# Reading a minibinder's interface with a bacterial acetyltransferase

The starting design is a 73-residue helical minibinder that lies against its target, a bacterial ribosomal protein N-acetylase, mainly through two helices and a C-terminal tail.

Target: MNNAPILFESDRLLFREFTPEDARGMFELNLAPEVLKFTGDAPFNSIDEARSFITNYTQYQDRGYGRWTVLLKDTNEYLGWCGLKYIPEYMDIDLGYRFLRKYWGQGMATEASKATLSYGFNHLNMDRIVGRAHVDNHASIRVLEKAGLSFEKEMEYDIGPTVQYVKLK

Starting design: SAMQDFQQQLRAEATGPNMLETMRRRVTEYLAKVEAGREPRLDEKDRKRAIRRLKRMLIAIAAGQKDLLFDII

A model of the two together, with the target as the first chain:
């Protein structure tokens, strides 16, 4: 059913590539206005559209990395995603995550970000990873800080006034 | 919002083997509309943001990124 291998893990979390089995979780993740507040993304129109997004997601083959499904280790429940994305305009690698609201406030984003950074630096031999958050997204900024990224600059991004944080290998 | 509606419409249309070409064409067309001030749902601030996002999408399309249907994914 889920035939993608586990790529890495943390204390509570498992990370793997997206699979079509994630379509319902991906759809539900992107329904909540509070999850989408600072993302600039629209909800999917259906589970089938979410499935199409997953089947057309080729970053792993194109780049050797991407956003990864995050599962709770003990229950195999879908939490959301966390991962790395190449941004062509800035020629950098962006750390991002999105979790179901019910898993907020439990340190999951910080734990996932730390594990993802470790994988990017140590397994993928990346030299520099950035994280970007709207200036008003204080929760995301705290996650970036707790994950070990340091403030780099303010910028205008497509989500509006944005702060960019960075971590070097 | 107008950009969210565009994103949803793009996702419905940009499928199959011509996905990148369909994305390039649709984003180019919508950028021209927004630059010309012909998207009435955008005020000046939102219009500037939309133009920047659409231009960034064209750069990513030229780099072969098929996951442009979401900004963060």

The binder's first helix follows the target loop from Asp41 to Asn45. Its third helix presents arginines to target Asp41, Glu89, Glu156 and Asp158, and its tail lies near target Phe53 and Lys85. All structures and changes in binding here are predictions, not measurements.

Each variant is compared with the working design, the best so far. Substituted positions belong to the binder, and their contact partners to the target.

## p.Leu69Glu and p.Ile72Leu

What happens when the tail gains an acid and exchanges isoleucine for leucine?

Result: Predicted affinity increases greatly, and this becomes the working design. Leu69 has no steady partner, whereas Glu69 meets target Phe53 and hydrogen-bonds through its backbone to Lys85, despite lying near acidic Asp41. Ile72 only grazes the target, but Leu72 rests against Thr39, Tyr157 and Ile159. Binder Ile73 also relocates, into a pocket by target Tyr97 and Leu144. A reseated tail may explain the gain, though neither substitution is isolated.

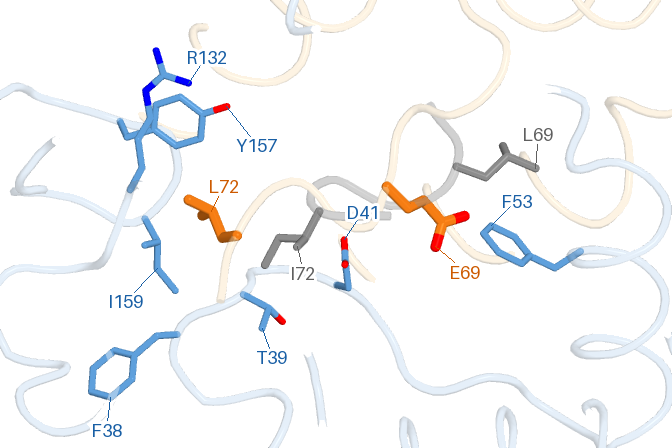
p.Ile72Leu and p.Leu69Glu near target Thr39, Phe53 and Tyr157, with the old binder overlaid on the new pose, old side chains gray, new ones orange and target residues blue. Here and below, any dashes link polar atoms that lie close in one sampled model; the text counts only contacts that most of the models share.

## p.Arg11Leu and p.Arg52Val

Can hydrophobic residues stand in for two helical arginines?

Result: The variant scores far below the working design in silico. Arg11 hydrogen-bonds to the target backbone at Ala42 and Pro43 and pairs with Glu49, while Arg52 engages Glu89 and Tyr90. Neither replacement offers such polar side-chain chemistry, but the variant yields no reliable pose to inspect.

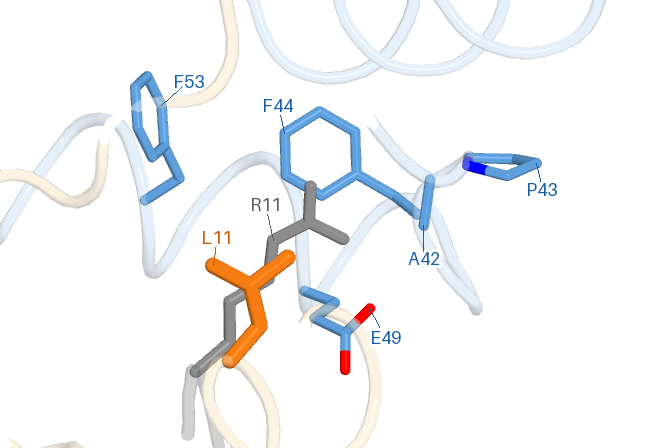
p.Arg11Leu beside target Ala42, Pro43, Phe44 and Glu49.

## p.Arg11Leu and p.Ile73Tyr

How does the same leucine fare alongside an aromatic final residue?

Result: The pair is predicted to impair binding severely. No dependable pose emerges. Tyrosine may fit poorly where Ile73 nestles among target Gly96, Tyr97, Ala133, Ser140 and Leu144, but losing Arg11 could also account for the decline.

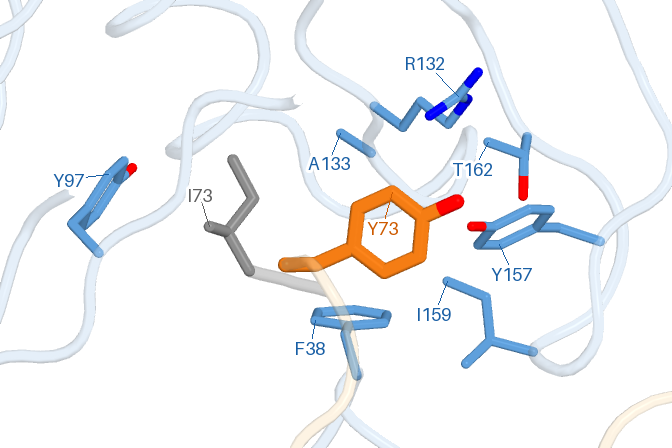
p.Ile73Tyr near target Tyr97, Arg132 and Ala133.

## p.Arg56Ser and p.Leu72Ile

What follows from shortening a third-helix arginine and restoring isoleucine at 72?

Result: Predicted affinity is essentially unchanged, so the working design stays. Ser56 trades arginine's salt bridges to target Glu89 and Asp158 for a hydrogen bond to Glu89. Ile72 keeps leucine's packing partners and adds Arg132 and Ala133. Both positions appear tolerant, unless their effects cancel.

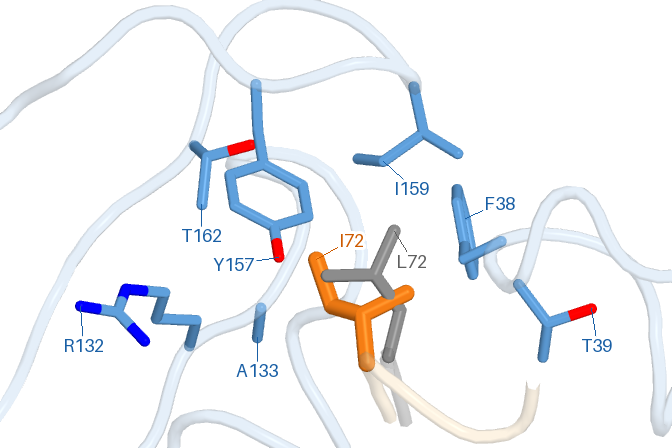
p.Leu72Ile among target Thr39, Arg132, Tyr157 and Ile159.

## p.Arg56Lys and p.Asp67Glu

Does side-chain shape matter when both charges are preserved?

Result: The variant performs about equally in silico and is not adopted. Lys56 keeps the salt bridge to target Asp158 but not to Glu89. Glu67 loses aspartate's salt bridge to target Lys85 while retaining the backbone hydrogen bond. These particular ion pairs seem dispensable.

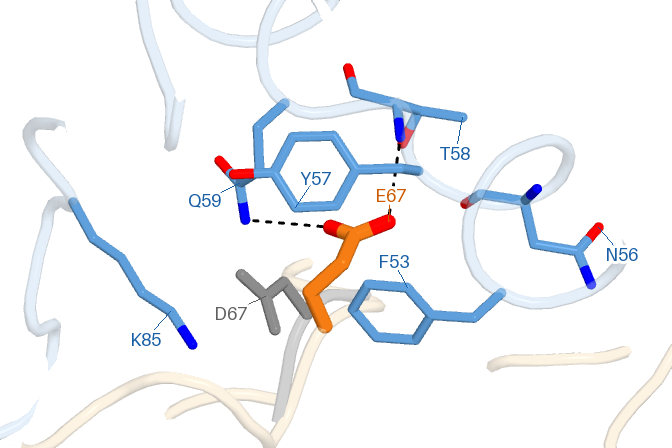
p.Asp67Glu near target Tyr57, Gln59 and Lys85.

## p.Arg11Lys and p.Ile73Thr

What about lysine in the first helix, with a small polar residue ending the tail?

Result: Predicted affinity decreases. Lys11 preserves arginine's hydrogen bonds to the target backbone but loses Glu49, and binder Gln7 releases target Asp41. Of isoleucine's pocket contacts, Thr73 retains only Tyr97. An underfilled pocket and a loosened first helix are both plausible causes.

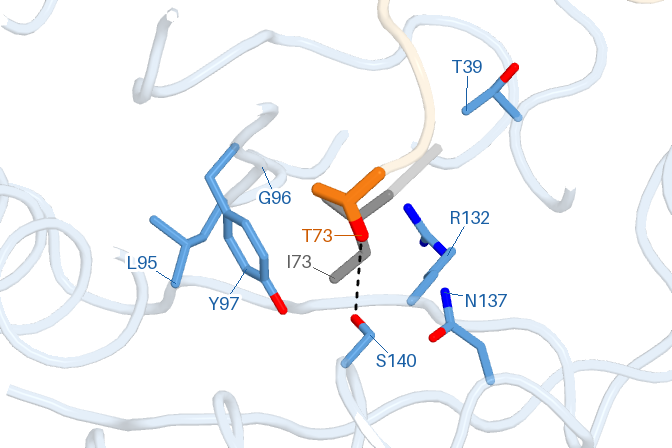
p.Ile73Thr near target Gly96, Tyr97 and Ser140.

## p.Arg11Gln and p.Ala60Gly

How does the design respond to a neutral amide at 11 and glycine in the third helix?

Result: The change is predicted to destabilize the complex greatly. The pose is too uncertain to read. Glutamine lacks the reach and charge that Arg11 brings to the target loop. Glycine removes the methyl group touching target Pro88 and generally weakens helices, so either could be responsible.

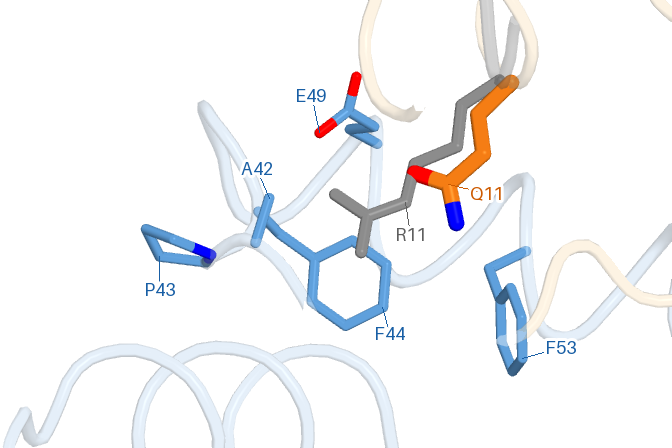
p.Arg11Gln near target Ala42, Pro43 and Glu49, with the variant overlaid on the earlier design's pose.

## p.Arg11Ile and p.Arg52Leu

Would isoleucine and leucine suit these two arginine sites?

Result: This variant underperforms badly in silico. Ile11 still touches target Phe44 but has none of arginine's polar contacts. Leu52 gives up Glu89 and Tyr90 to lie against Tyr157 and Asp158. Packing alone seems a poor replacement for hydrogen bonds and charge on this acidic surface.

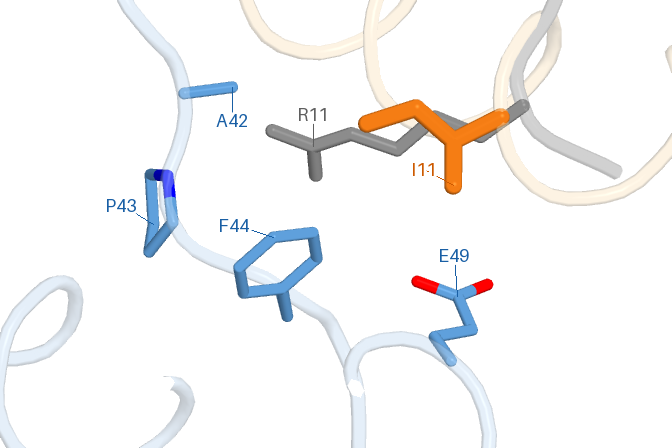
p.Arg11Ile beside target Pro43, Phe44 and Glu49.

## p.Met23Gln and p.Phe70Glu

What if a second-helix methionine and the tail's phenylalanine both turn polar?

Result: The pair is predicted to improve binding and is carried into the working design. Position 23 has no steady target contact before or after. Phe70 sits among target Phe18, Met26, Phe53 and Trp81, whereas Glu70 lies against Gly40 and Tyr157, close to acidic Asp158.

Losing aromatic packing and approaching a like charge do not explain a gain. New hydrogen bonds elsewhere might: binder Gly16, Gln65 and Asp71 now reach target Asn56, Gln59 and Asp41, respectively. Binder Arg11 also loses its salt bridge to target Glu49, suggesting that this bridge is not essential.

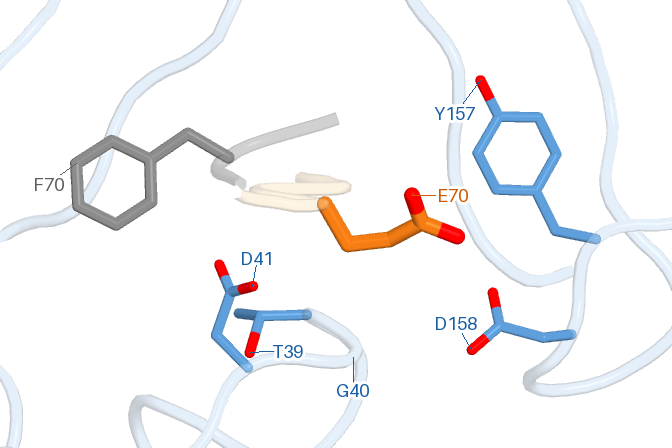
p.Phe70Glu near target Gly40, Tyr157 and Asp158, with the old binder overlaid on the new pose.

## p.Ala60Val and p.Leu72Tyr

What does extra bulk do at two packing positions?

Result: Predicted affinity falls. Val60 touches target Pro88 just as alanine does. Tyr72 reaches Thr162 but loses leucine's contact with Arg132 and its main-chain hydrogen bond to Thr39. Binder Arg53 also loses its salt bridge to target Asp158, so the added bulk may disturb the fit more widely.

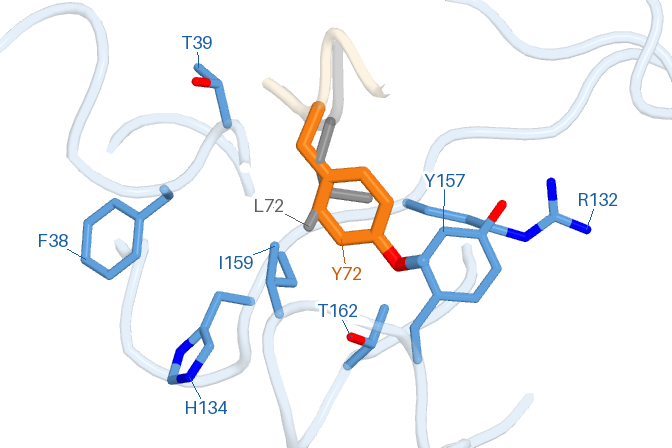
p.Leu72Tyr among target Thr39, Arg132, Tyr157 and Thr162.

## p.Arg49Phe and p.Glu69Met

How do hydrophobic replacements for a base and an acid compare?

Result: They are predicted to impair binding greatly. Phe49 lies against target Gly40, Asp158 and Ile159 but forfeits arginine's salt bridge to Glu156. Met69 loses glutamate's contacts with Phe53 and Lys85 and finds no lasting partner. Any relief of repulsion from target Asp41 is apparently outweighed.

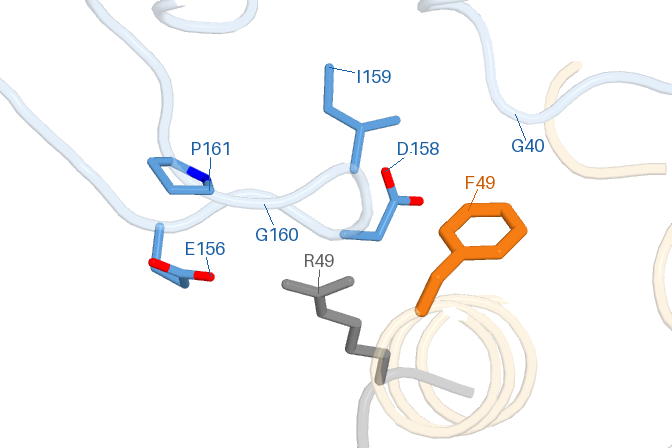
p.Arg49Phe near target Glu156, Asp158 and Ile159.

## p.Gln7His and p.Asp71Lys

What comes of histidine in the first helix and a charge reversal in the tail?

Result: Predicted affinity drops sharply. The variant has no trustworthy pose. Asp71 pairs with target Arg67 and Lys85, which would probably repel lysine, even with acidic Asp94 nearby. Histidine may also disrupt the hydrogen bonds from Gln7 to target Asp41 and Ala42.

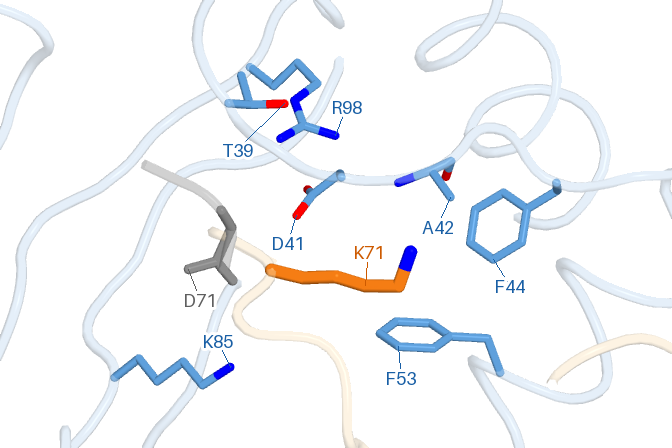
p.Asp71Lys near target Asp41, Lys85 and Arg98.

## p.Glu69Ile and p.Ile73Trp

Does a more hydrophobic tail change the picture?

Result: In silico, the variant scores far below the working design. Ile69 preserves the contacts with target Phe53 and Lys85. Trp73 keeps Tyr97 and Ser140 but loses Gly96, Leu144 and the main-chain hydrogen bond to Arg132. This points toward an oversized final residue, without clearing Ile69.

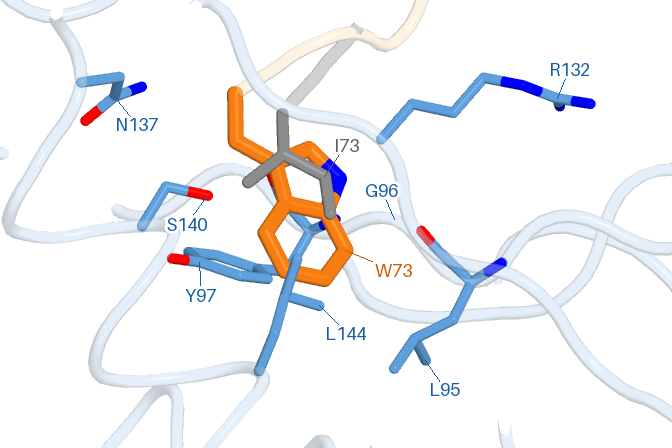
p.Ile73Trp near target Tyr97, Arg132, Ser140 and Leu144.

## p.Leu72Ile and p.Ile73Ser

How does the tail fare when it ends in isoleucine and serine?

Result: The pair is predicted to destabilize the complex. Ile72 keeps leucine's packing partners, though not the main-chain bond to target Thr39. Ser73 gains a backbone hydrogen bond to Ser140 but packs only against Tyr97. Since Ile72 appears in an earlier neutral variant, the underfilled pocket is the likelier cause.

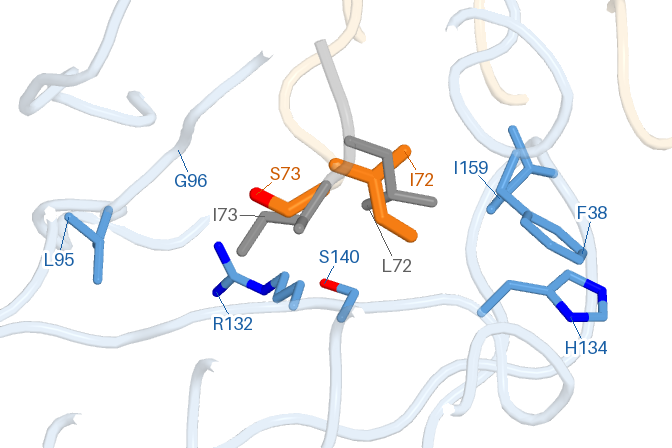
p.Ile73Ser and p.Leu72Ile near target Gly96, Arg132, Ser140 and Ile159.

## p.Arg11Lys and p.Arg49Leu

What if one arginine keeps its charge as lysine while another becomes leucine?

Result: Predicted affinity decreases steeply. Lys11 retains the hydrogen bond to target Ala42 but not to Pro43, and binder Gln7 again releases target Asp41. Leu49 still touches Asp158 but cannot pair with Glu156. Polar contacts thin out on both helices, and either loss could dominate.

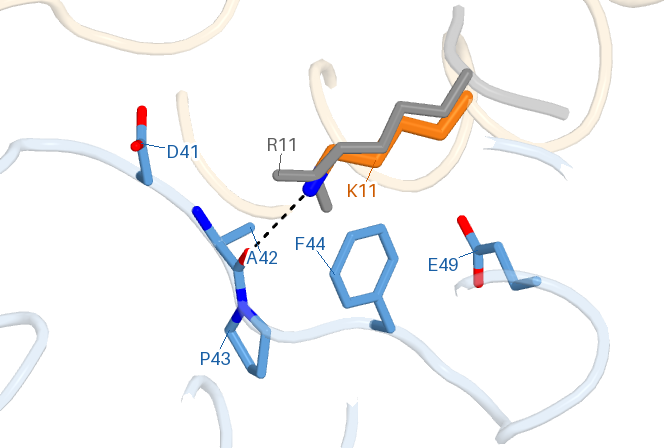
p.Arg11Lys beside target Asp41, Ala42, Pro43 and Phe44.

## p.Gly16Thr and p.Lys66Ser

What do hydroxyl side chains bring to two loop positions?

Result: Predicted binding holds about level, and the working design stays. Thr16 adds packing and a side-chain hydrogen bond to glycine's backbone contact with target Asn56. Ser66 keeps lysine's hydrogen bond to Thr58 but loses the salt bridge to Asp62. The effects may be small or offsetting.

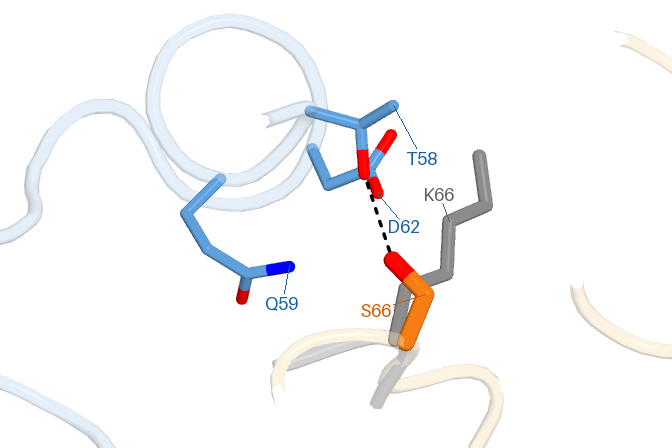
p.Lys66Ser near target Thr58, Gln59 and Asp62.

## What the target wants

The best design combines p.Leu69Glu, p.Ile72Leu, p.Met23Gln and p.Phe70Glu. It far outperforms the start in silico, with a confidently modelled interface.

Final design: SAMQDFQQQLRAEATGPNMLETQRRRVTEYLAKVEAGREPRLDEKDRKRAIRRLKRMLIAIAAGQKDLEEDLI

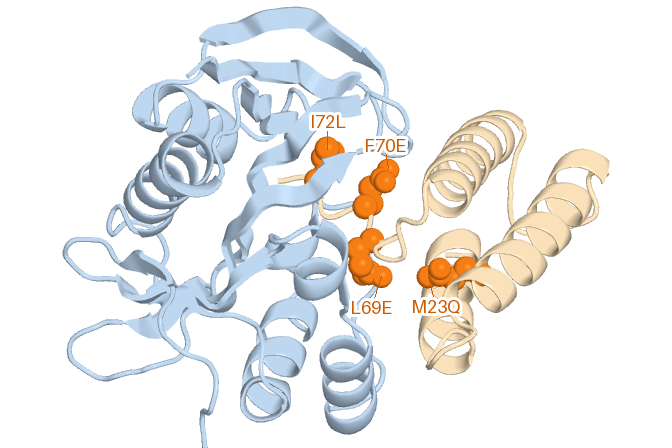
The final complex, with the target pale blue, the binder pale orange and side chains that differ from the start as orange spheres.

Because substitutions come in pairs, preferences at single positions are inferences. On the helices, the predictions favor binder Arg11 against the target backbone at Ala42 and Pro43, supported by binder Gln7. Every variant replacing Arg11 fares worse, even with lysine. They also favor binder Arg49 and Arg52 facing the acidic patch around target Glu156, and binder Ala60 against target Pro88. Binder positions 16, 56, 66 and 67 appear more forgiving.

In the tail, the predictions favor the designs with glutamate at 69 and 70, and with Asp71 facing target Arg67 and Lys85. Position 72 suits leucine or isoleucine against target Thr39, Tyr157 and Ile159, while Ile73 fits the pocket by target Tyr97 and Leu144. They disfavor hydrophobic replacements for arginines 11, 49 and 52, a positive charge at 71, aromatic bulk at 72 or 73, and small polar residues at 73.